Mutations in a nanobody directed at a phosphotransferase system EIIB domain

The nanobody covered a mostly helical surface near the C-terminus of its target, a phosphotransferase system EIIB component type 2/3 domain-containing protein from Erysipelotrichaceae. This surface combined a small hydrophobic patch with polar and acidic side chains. Structures and binding changes alike were computed, not measured, and reflect how a structure prediction model rated each variant's interface.

Target sequence: MKTIEIRFVCMGGVHATIFKEKLQSLMKDKERCIIKMCSPQDVIPCDLIVLLPMLAYRKKDLEKFVRKNEYIIPLDHYIYSSLQPDLFLSNLEILVDDILHSALT

Starting nanobody sequence: EVQLVESGGGVVQPGGSLRLSCVASRIIVSENIMAWYRQTPGNQRDWLATIRTDGKTNYADSVKGRFTVSRDNAKNTVYLQMNSLRPEDTALYYCRDGRSPYWGQGTLVTVSS

A model of the two together, with the target as the first chain:
């Protein structure tokens, strides 16, 4: 069973931690997906990047860490500020399914 | 609230074709990730295909080469063209968008001789 490595790219702090933990708890297949917080300079190769709104300008320089540019997902300002990860969950799950079940090498 | 209405399901013989439609309201299909799933009784919903905001598509191995996802932005509609249908394609088919946590009612496709 393949584990999907998701990097939650942020500058840290309580708000980011709460959002990430709520998102992790809502994921349907928690055992297949691991979300780890990291700063932009600490990113390593992974399957998906969730990029906080204030870090959206870093998208281009982080593309080298994912297989396809569409696997970097800028988080909507309102969704993040309001701590409503359920409004983002569908986006994430569609991309996870895309990675897990497509004919990729 | 976002509404997705699936339609176009029906009964076809093996080898036949169907085109499913997903009409969206209160979202713009070209600005959201859209996907198709299917479900058989007693099983989880299986991902089939994704169409991304830039128009790029991806497919599950089981349907690649037989199914094509597309969209018509003027009609705010996503399509699933299903060709070379097989009995194992019998399922309830759903579309999904990247913003809604809920599933619609789906459209039933039955492939039988």
């Amino acid at each position: 069973m393949k584990t999907i490595e998701i990097r939650f790219v942020c500058m840290g702090g309580v708000h980011a931690t709460i959002f990430k933990e709520k998102l992790q708890s809502l994921m349907k297949d928690k055992e297949r997906c691991i979300i780890k917080m990291c700063s932009p300079q600490d990113v390593i190769p992974c399957d998906l990047i969730v990029l906080l709104p204030m870090l959206a300008y870093r998208k281009k320089d982080l593309e080298k860490f994912v297989r396809k540019n569409e696997y970097i997902i800028p988080l909507d300002h309102y969704i993040y500020s309001s701590l409503q990860p359920d409004l983002f969950l569908s986006n994430l799950e569609i991309l996870v399914d895309d990675i897990l079940h497509s004919a990729l090498t | 609230e976002v509404q997705l209405v699936e339609s176009g399901g029906g009964v076809v013989q093996p080898g036949g074709s169907l085109r499913l439609s997903c009409v969206a309201s209160r979202i713009i299909v070209s600005e959201n990730i859209m996907a198709w799933y299917r479900q058989t009784p007693g099983n989880q919903r299986d991902w089939l295909a994704t169409i991304r905001t830039d128009g790029k598509t991806n497919y599950a191995d089981s349907v690649k080469g037989r199914f094509t996802v597309s969209r018509d932005n003027a009609k705010n509609t996503v399509y699933l063209q299903m060709n070379s249908l097989r009995p194992e394609d019998t399922a309830l088919y759903y579309c999904r968008d990247g913003r809604s946590p809920y599933w619609g009612q789906g459209t039933l496709v039955t492939v039988s001789s």

Residues are numbered sequentially along each chain, without an antibody numbering scheme. Initially, CDR1 lay against target Asn91, Ile94 and Leu95, and CDR3 met Ser90, Asn91, Glu93 and Ile94. Framework Tyr37 and Trp47 together covered target Asp97, Asp98 and His101, while CDR2 reached Glu70, Asp98 and Ser102. Each candidate was made from, and compared with, the running best.

1. With R52K in CDR2 and R99Y in CDR3 in place, predicted binding rose. Binder Arg52 had formed salt bridges with target Glu70 and Asp98; lysine kept the first and packed against Tyr71. Binder Arg99 had only grazed target Leu87 and Ser90, whereas tyrosine settled on the hydrophobic Ile79. Binder Thr50 and Gly98 gained hydrogen bonds to target Asp98 and Asn91, respectively, and binder Asp54 no longer lay near the like-charged Glu70. Either mutation could have contributed, and both were carried forward.

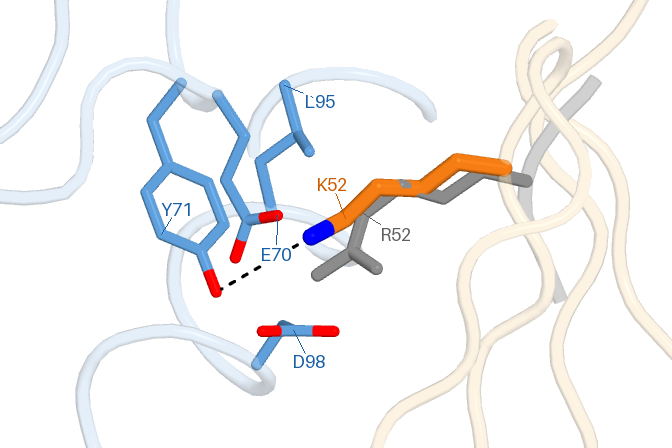
R52K near target Glu70, Tyr71, Leu95 and Asp98, with the old side chain gray, the new one orange and target residues blue. Only one of the repeated predictions is pictured each time, with dashes for its possible hydrogen bonds; the text goes by what most predictions agree on, which may be fewer bonds.

2. For K56G in CDR2, the model expected binding to fall sharply. Binder Lys56 had made only marginal contact with target Glu70, yet the glycine variant could not be placed reliably. So light a contact hardly explains the result, although lost positive charge or a more flexible loop may have mattered.

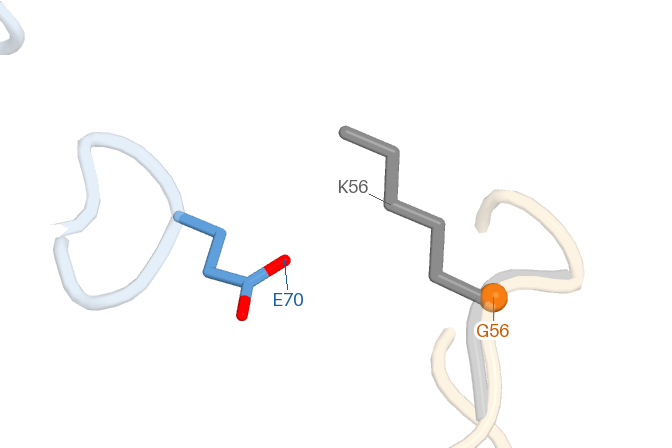
K56G near target Glu70, with the variant overlaid on the earlier design's pose.

3. With A35Y in CDR1 and R96L in CDR3 applied, predicted binding was greatly reduced, and no dependable pose emerged. Binder Ala35 had rested on target Ile94, while Arg96 had hydrogen-bonded to Ser90, packed against Ile94 and paired with Glu93. Tyrosine may have crowded the first site, and leucine could not supply the polar contacts at the second, but the two effects were not separable here.

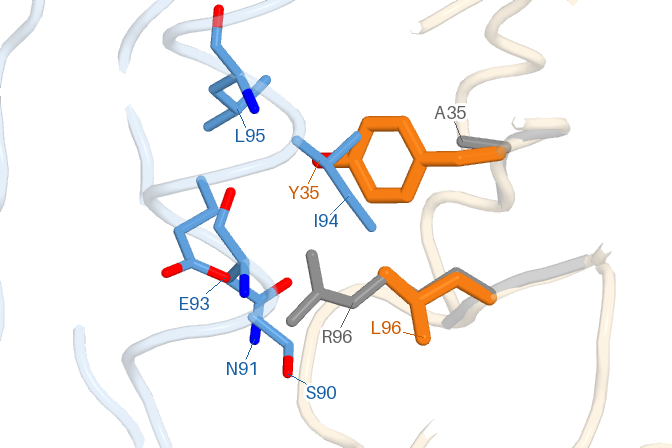
A35Y and R96L near target Ser90, Asn91, Glu93, Ile94 and Leu95, overlaid on the earlier pose.

4. With T53P in CDR2 in place, computed binding rose. Neither threonine nor proline touched the target consistently, but binder Asn58 gained a hydrogen bond to target Tyr71. Proline restricts the backbone, so it may have helped indirectly by steadying the loop. This candidate became the running best.

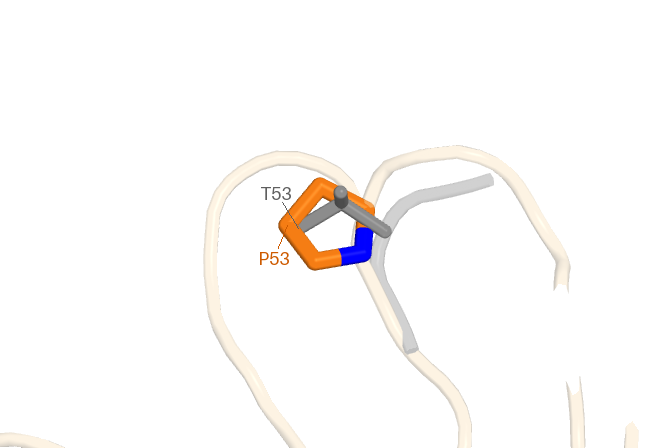
T53P, with no target residue close enough to be drawn.

5. For Y99R, which restored the original CDR3 residue, the model expected binding to fall. Binder Tyr99 had packed against target Ile79 and Asn91, whereas arginine merely brushed Leu87. Binder Lys56 also lost its packing on target Glu70. This reversal suggested that an aromatic ring suited the partly hydrophobic site better than a flexible, charged chain.

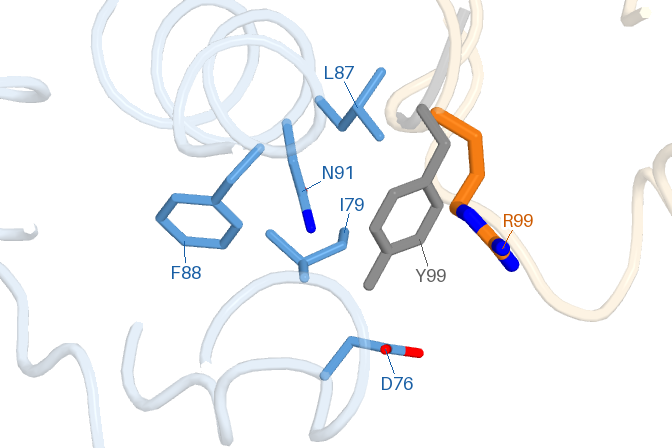
Y99R near target Asp76, Ile79, Leu87, Phe88 and Asn91.

6. With T57I in CDR2 applied, binding was predicted to be enhanced. Position 57 had no steady target contact before or after, so the effect was probably indirect. Binder Thr50 gained packing on target Ile94, Lys52 hydrogen-bonded to the Glu70 backbone, and Asn58 gained a hydrogen bond to Glu70 while losing one to Ser102. Isoleucine joined the running best.

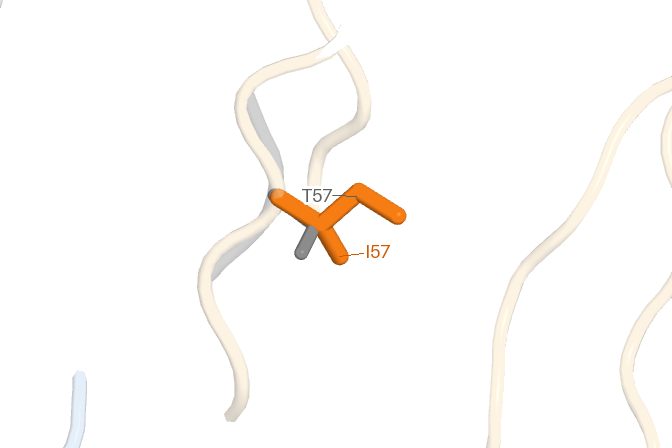
T57I, with no target residue near enough to be shown.

7. With T50H in CDR2 in place, predicted binding fell steeply, and the model found no convincing pose. Binder Thr50 had both packed on target Ile94 and hydrogen-bonded to Asp98, as its methyl and hydroxyl groups allow. The larger histidine ring probably could not fit between these partners.

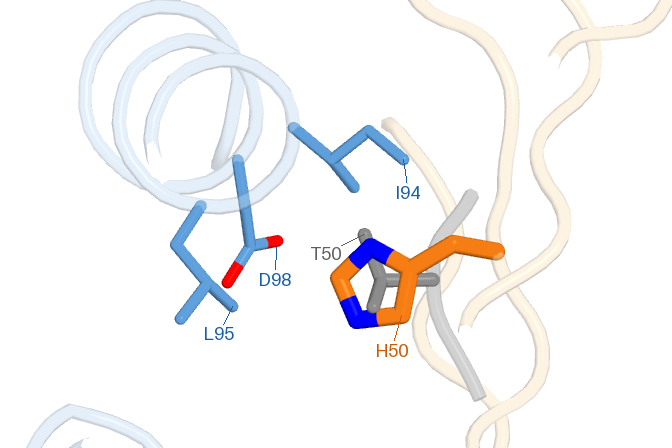
T50H near target Ile94, Leu95 and Asp98.

8. For R96L alone, the model expected binding to fall sharply. Leucine still touched target Ile94 but lost the arginine's hydrogen bond to Ser90 and salt bridge with Glu93. Binder Lys52, Lys56 and Asn58 each lost a contact with target Glu70, although Lys52 gained a salt bridge with Asp98. Hydrophobic packing apparently could not replace arginine's polar contacts, and this mutation may have sufficed to explain candidate 3.

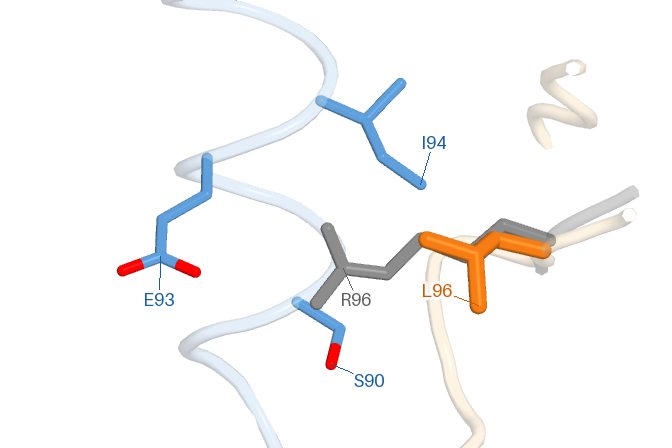
R96L near target Ser90, Glu93 and Ile94.

9. With G98S in CDR3 applied, predicted binding was reduced. Binder Gly98 had made two hydrogen bonds from its backbone to target Asn91, one of them backbone to backbone. Serine lost that one, although it added packing on Asn91. Binder Arg96 also lost its hydrogen bond to target Ser90, and Tyr99 its packing on Ile79 and Asn91. Even a small side chain seemed to disturb the loop's close approach.

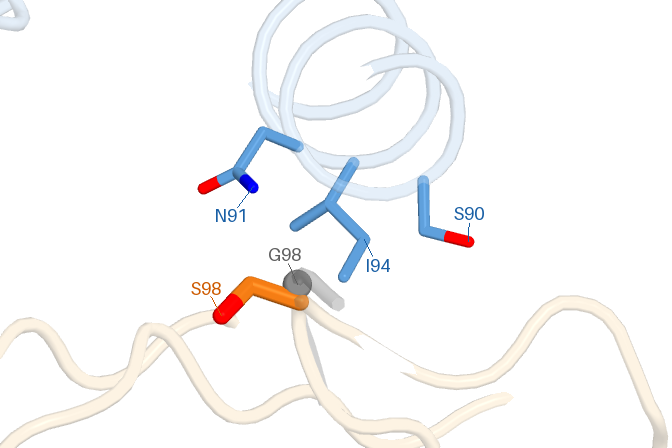
G98S near target Ser90, Asn91 and Ile94.

10. With G98T in place, computed binding fell steeply. Threonine lost both of glycine's hydrogen bonds to target Asn91 and packed on Ile94 as the pose shifted. Binder Ile33 and Ala35 left target Ile94, and Tyr37 moved its packing from Asp97 to Ile94. New contacts from binder Thr50 and Lys52 to target Asp98 did not compensate. The branched side chain probably needed more room than the original pose offered.

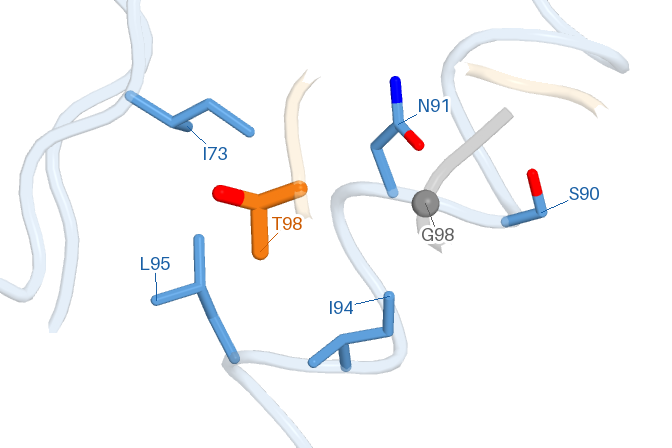
G98T near target Ile73, Ser90, Asn91, Ile94 and Leu95.

11. For Y59E in CDR2 with S100K in CDR3, the model expected binding to hold about level. Binder Tyr59 had shared a backbone hydrogen bond with target Ala103, whereas glutamate only skimmed Ser102. Lys100 retained serine's backbone hydrogen bond to target Ser90. Both mutations seemed tolerable, although opposing effects could have cancelled, and neither was kept.

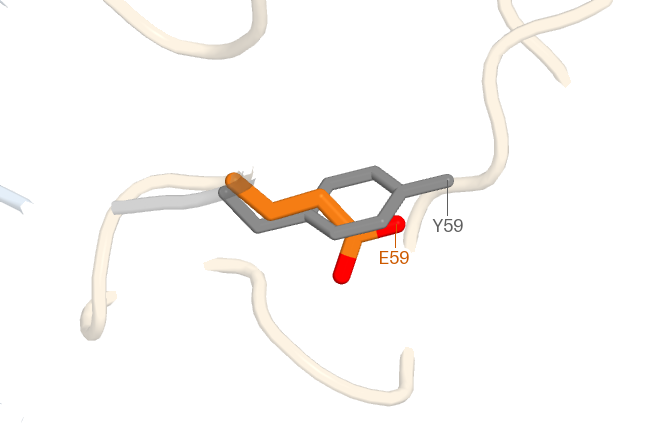
Y59E, with no target residue within drawing range.

12. With A35V and S100G applied, predicted binding was greatly reduced, leaving no reliable pose. Binder Ala35 had packed on target Ile94, and the Ser100 backbone had bonded to Ser90. Valine may have been too bulky, or glycine may have loosened CDR3; the pair did not distinguish these explanations.

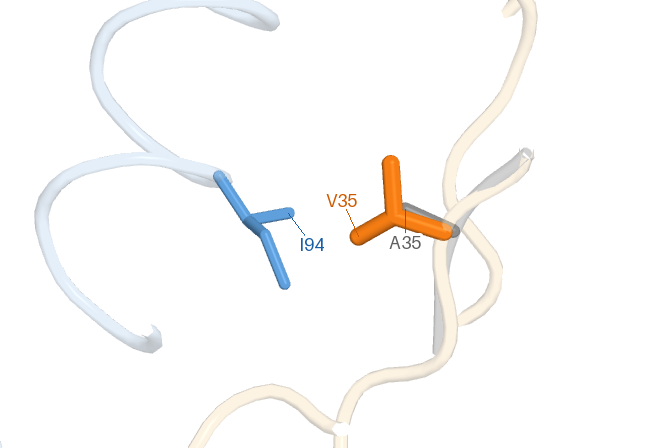
A35V near target Ile94, overlaid on the earlier pose.

13. With N58F in CDR2 and P101S in CDR3 in place, predicted binding fell sharply, and the nanobody's placement became uncertain. Binder Asn58 had hydrogen-bonded to target Lys68, Glu70 and Asp98, a network that a phenylalanine side chain cannot sustain. Binder Pro101 had scarcely reached target Ser90. Losing the asparagine was the likelier cause, but proline may also have supported the loop's shape.

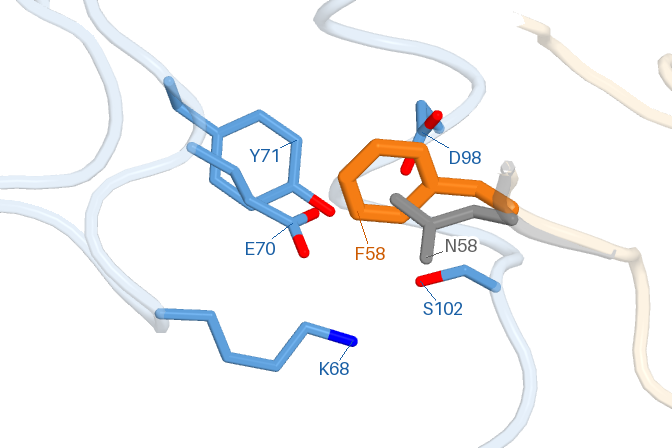
N58F near target Lys68, Glu70, Tyr71, Asp98 and Ser102, overlaid on the earlier pose.

14. For G98I, the model expected a large fall in binding. Isoleucine packed against target Ile73 and Leu95, but glycine's hydrogen bonds to Asn91 disappeared. The pose shifted as with threonine, taking binder Ile33 and Ala35 off target Ile94. The new hydrophobic contacts apparently came at the expense of the overall fit.

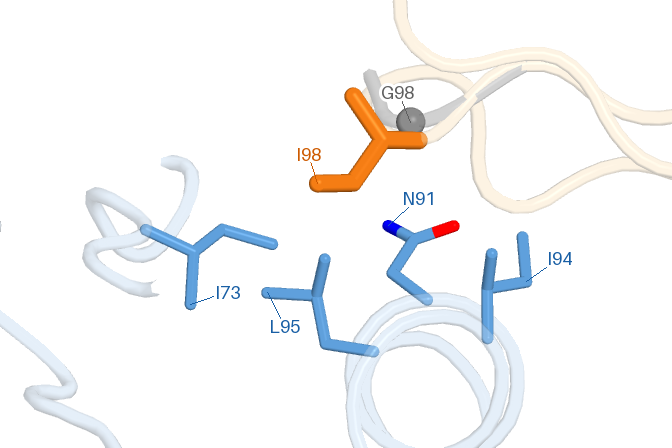
G98I near target Ile73, Asn91, Ile94 and Leu95, with the old binder overlaid on the new pose.

15. With A35V and G98L applied, predicted binding was much reduced, and no trustworthy pose remained. Both mutations added bulk at close contacts, where binder Ala35 had met target Ile94 and Gly98 had met Asn91. The result agreed with the other substitutions of Gly98, leaving valine's own effect unresolved.

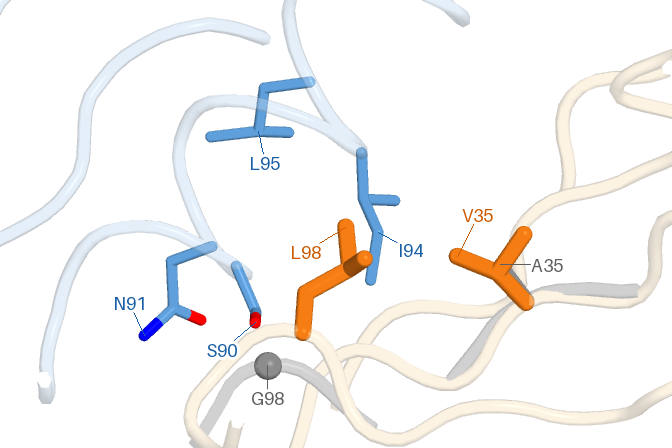
A35V and G98L near target Ser90, Asn91, Ile94 and Leu95, overlaid on the earlier pose.

16. With S100M in place, predicted binding stayed about level. Binder Met100 made the same backbone hydrogen bond to target Ser90 as serine had, and its longer side chain added no contact. The running best was unchanged.

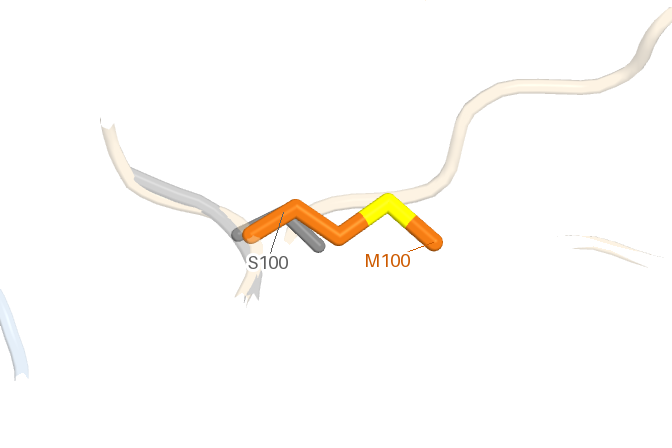
S100M, with no target residue close enough to appear.

17. For S100T, the model expected binding to hold roughly steady. Threonine also preserved the backbone hydrogen bond to target Ser90, suggesting that this contact depended little on the side chain. Serine was retained.

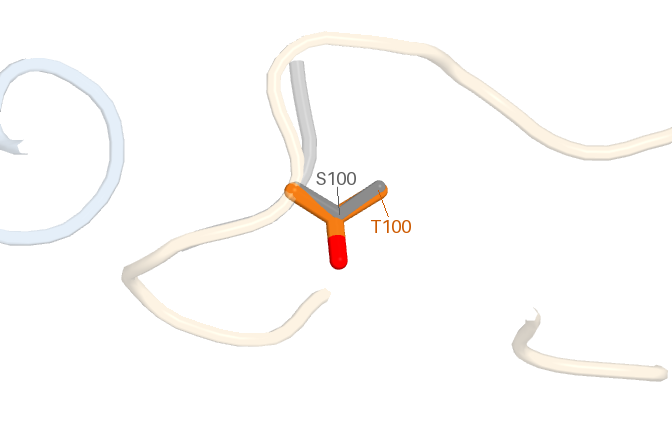
S100T, with no target residue near enough to be drawn.

The best design overall was candidate 6, carrying R52K, T53P, T57I and R99Y. Its interface was modelled with confidence, and its predicted binding was far better than that of the starting nanobody.

Final sequence: EVQLVESGGGVVQPGGSLRLSCVASRIIVSENIMAWYRQTPGNQRDWLATIKPDGKINYADSVKGRFTVSRDNAKNTVYLQMNSLRPEDTALYYCRDGYSPYWGQGTLVTVSS

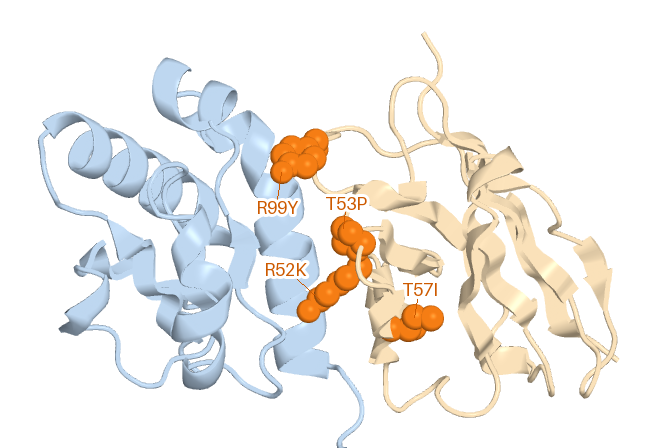
The final complex, with the target pale blue, the binder pale orange and side chains that differ from the start as orange spheres.

On the target's helical face, the predictions favored a close fit combined with specific polar partners. In the binder, this meant Arg96 against target Ser90 and Glu93, Gly98 with its backbone against Asn91, and an aromatic Tyr99 on Ile79. A compact, hydroxyl-bearing Thr50 served both target Ile94 and Asp98. Binder Ile33 and Ala35 covered the hydrophobic patch, and Tyr37 and Trp47 covered the region around target Asp97, although none of these was varied alone.

Around target Glu70, the favored design presented Lys52, Lys56 and the hydrogen-bonding Asn58, with Pro53 and Ile57 probably helping through the shape of CDR2. Binder position 100 accepted several side chains without predicted gain. The predictions argued against adding a side chain at binder position 98, replacing Thr50 with a bulky ring, removing the Lys56 side chain, returning Tyr99 to arginine or exchanging Arg96 for a hydrophobic residue. Larger residues at position 35 and a nonpolar residue at 58 also looked unfavorable, but that evidence came only from paired mutations.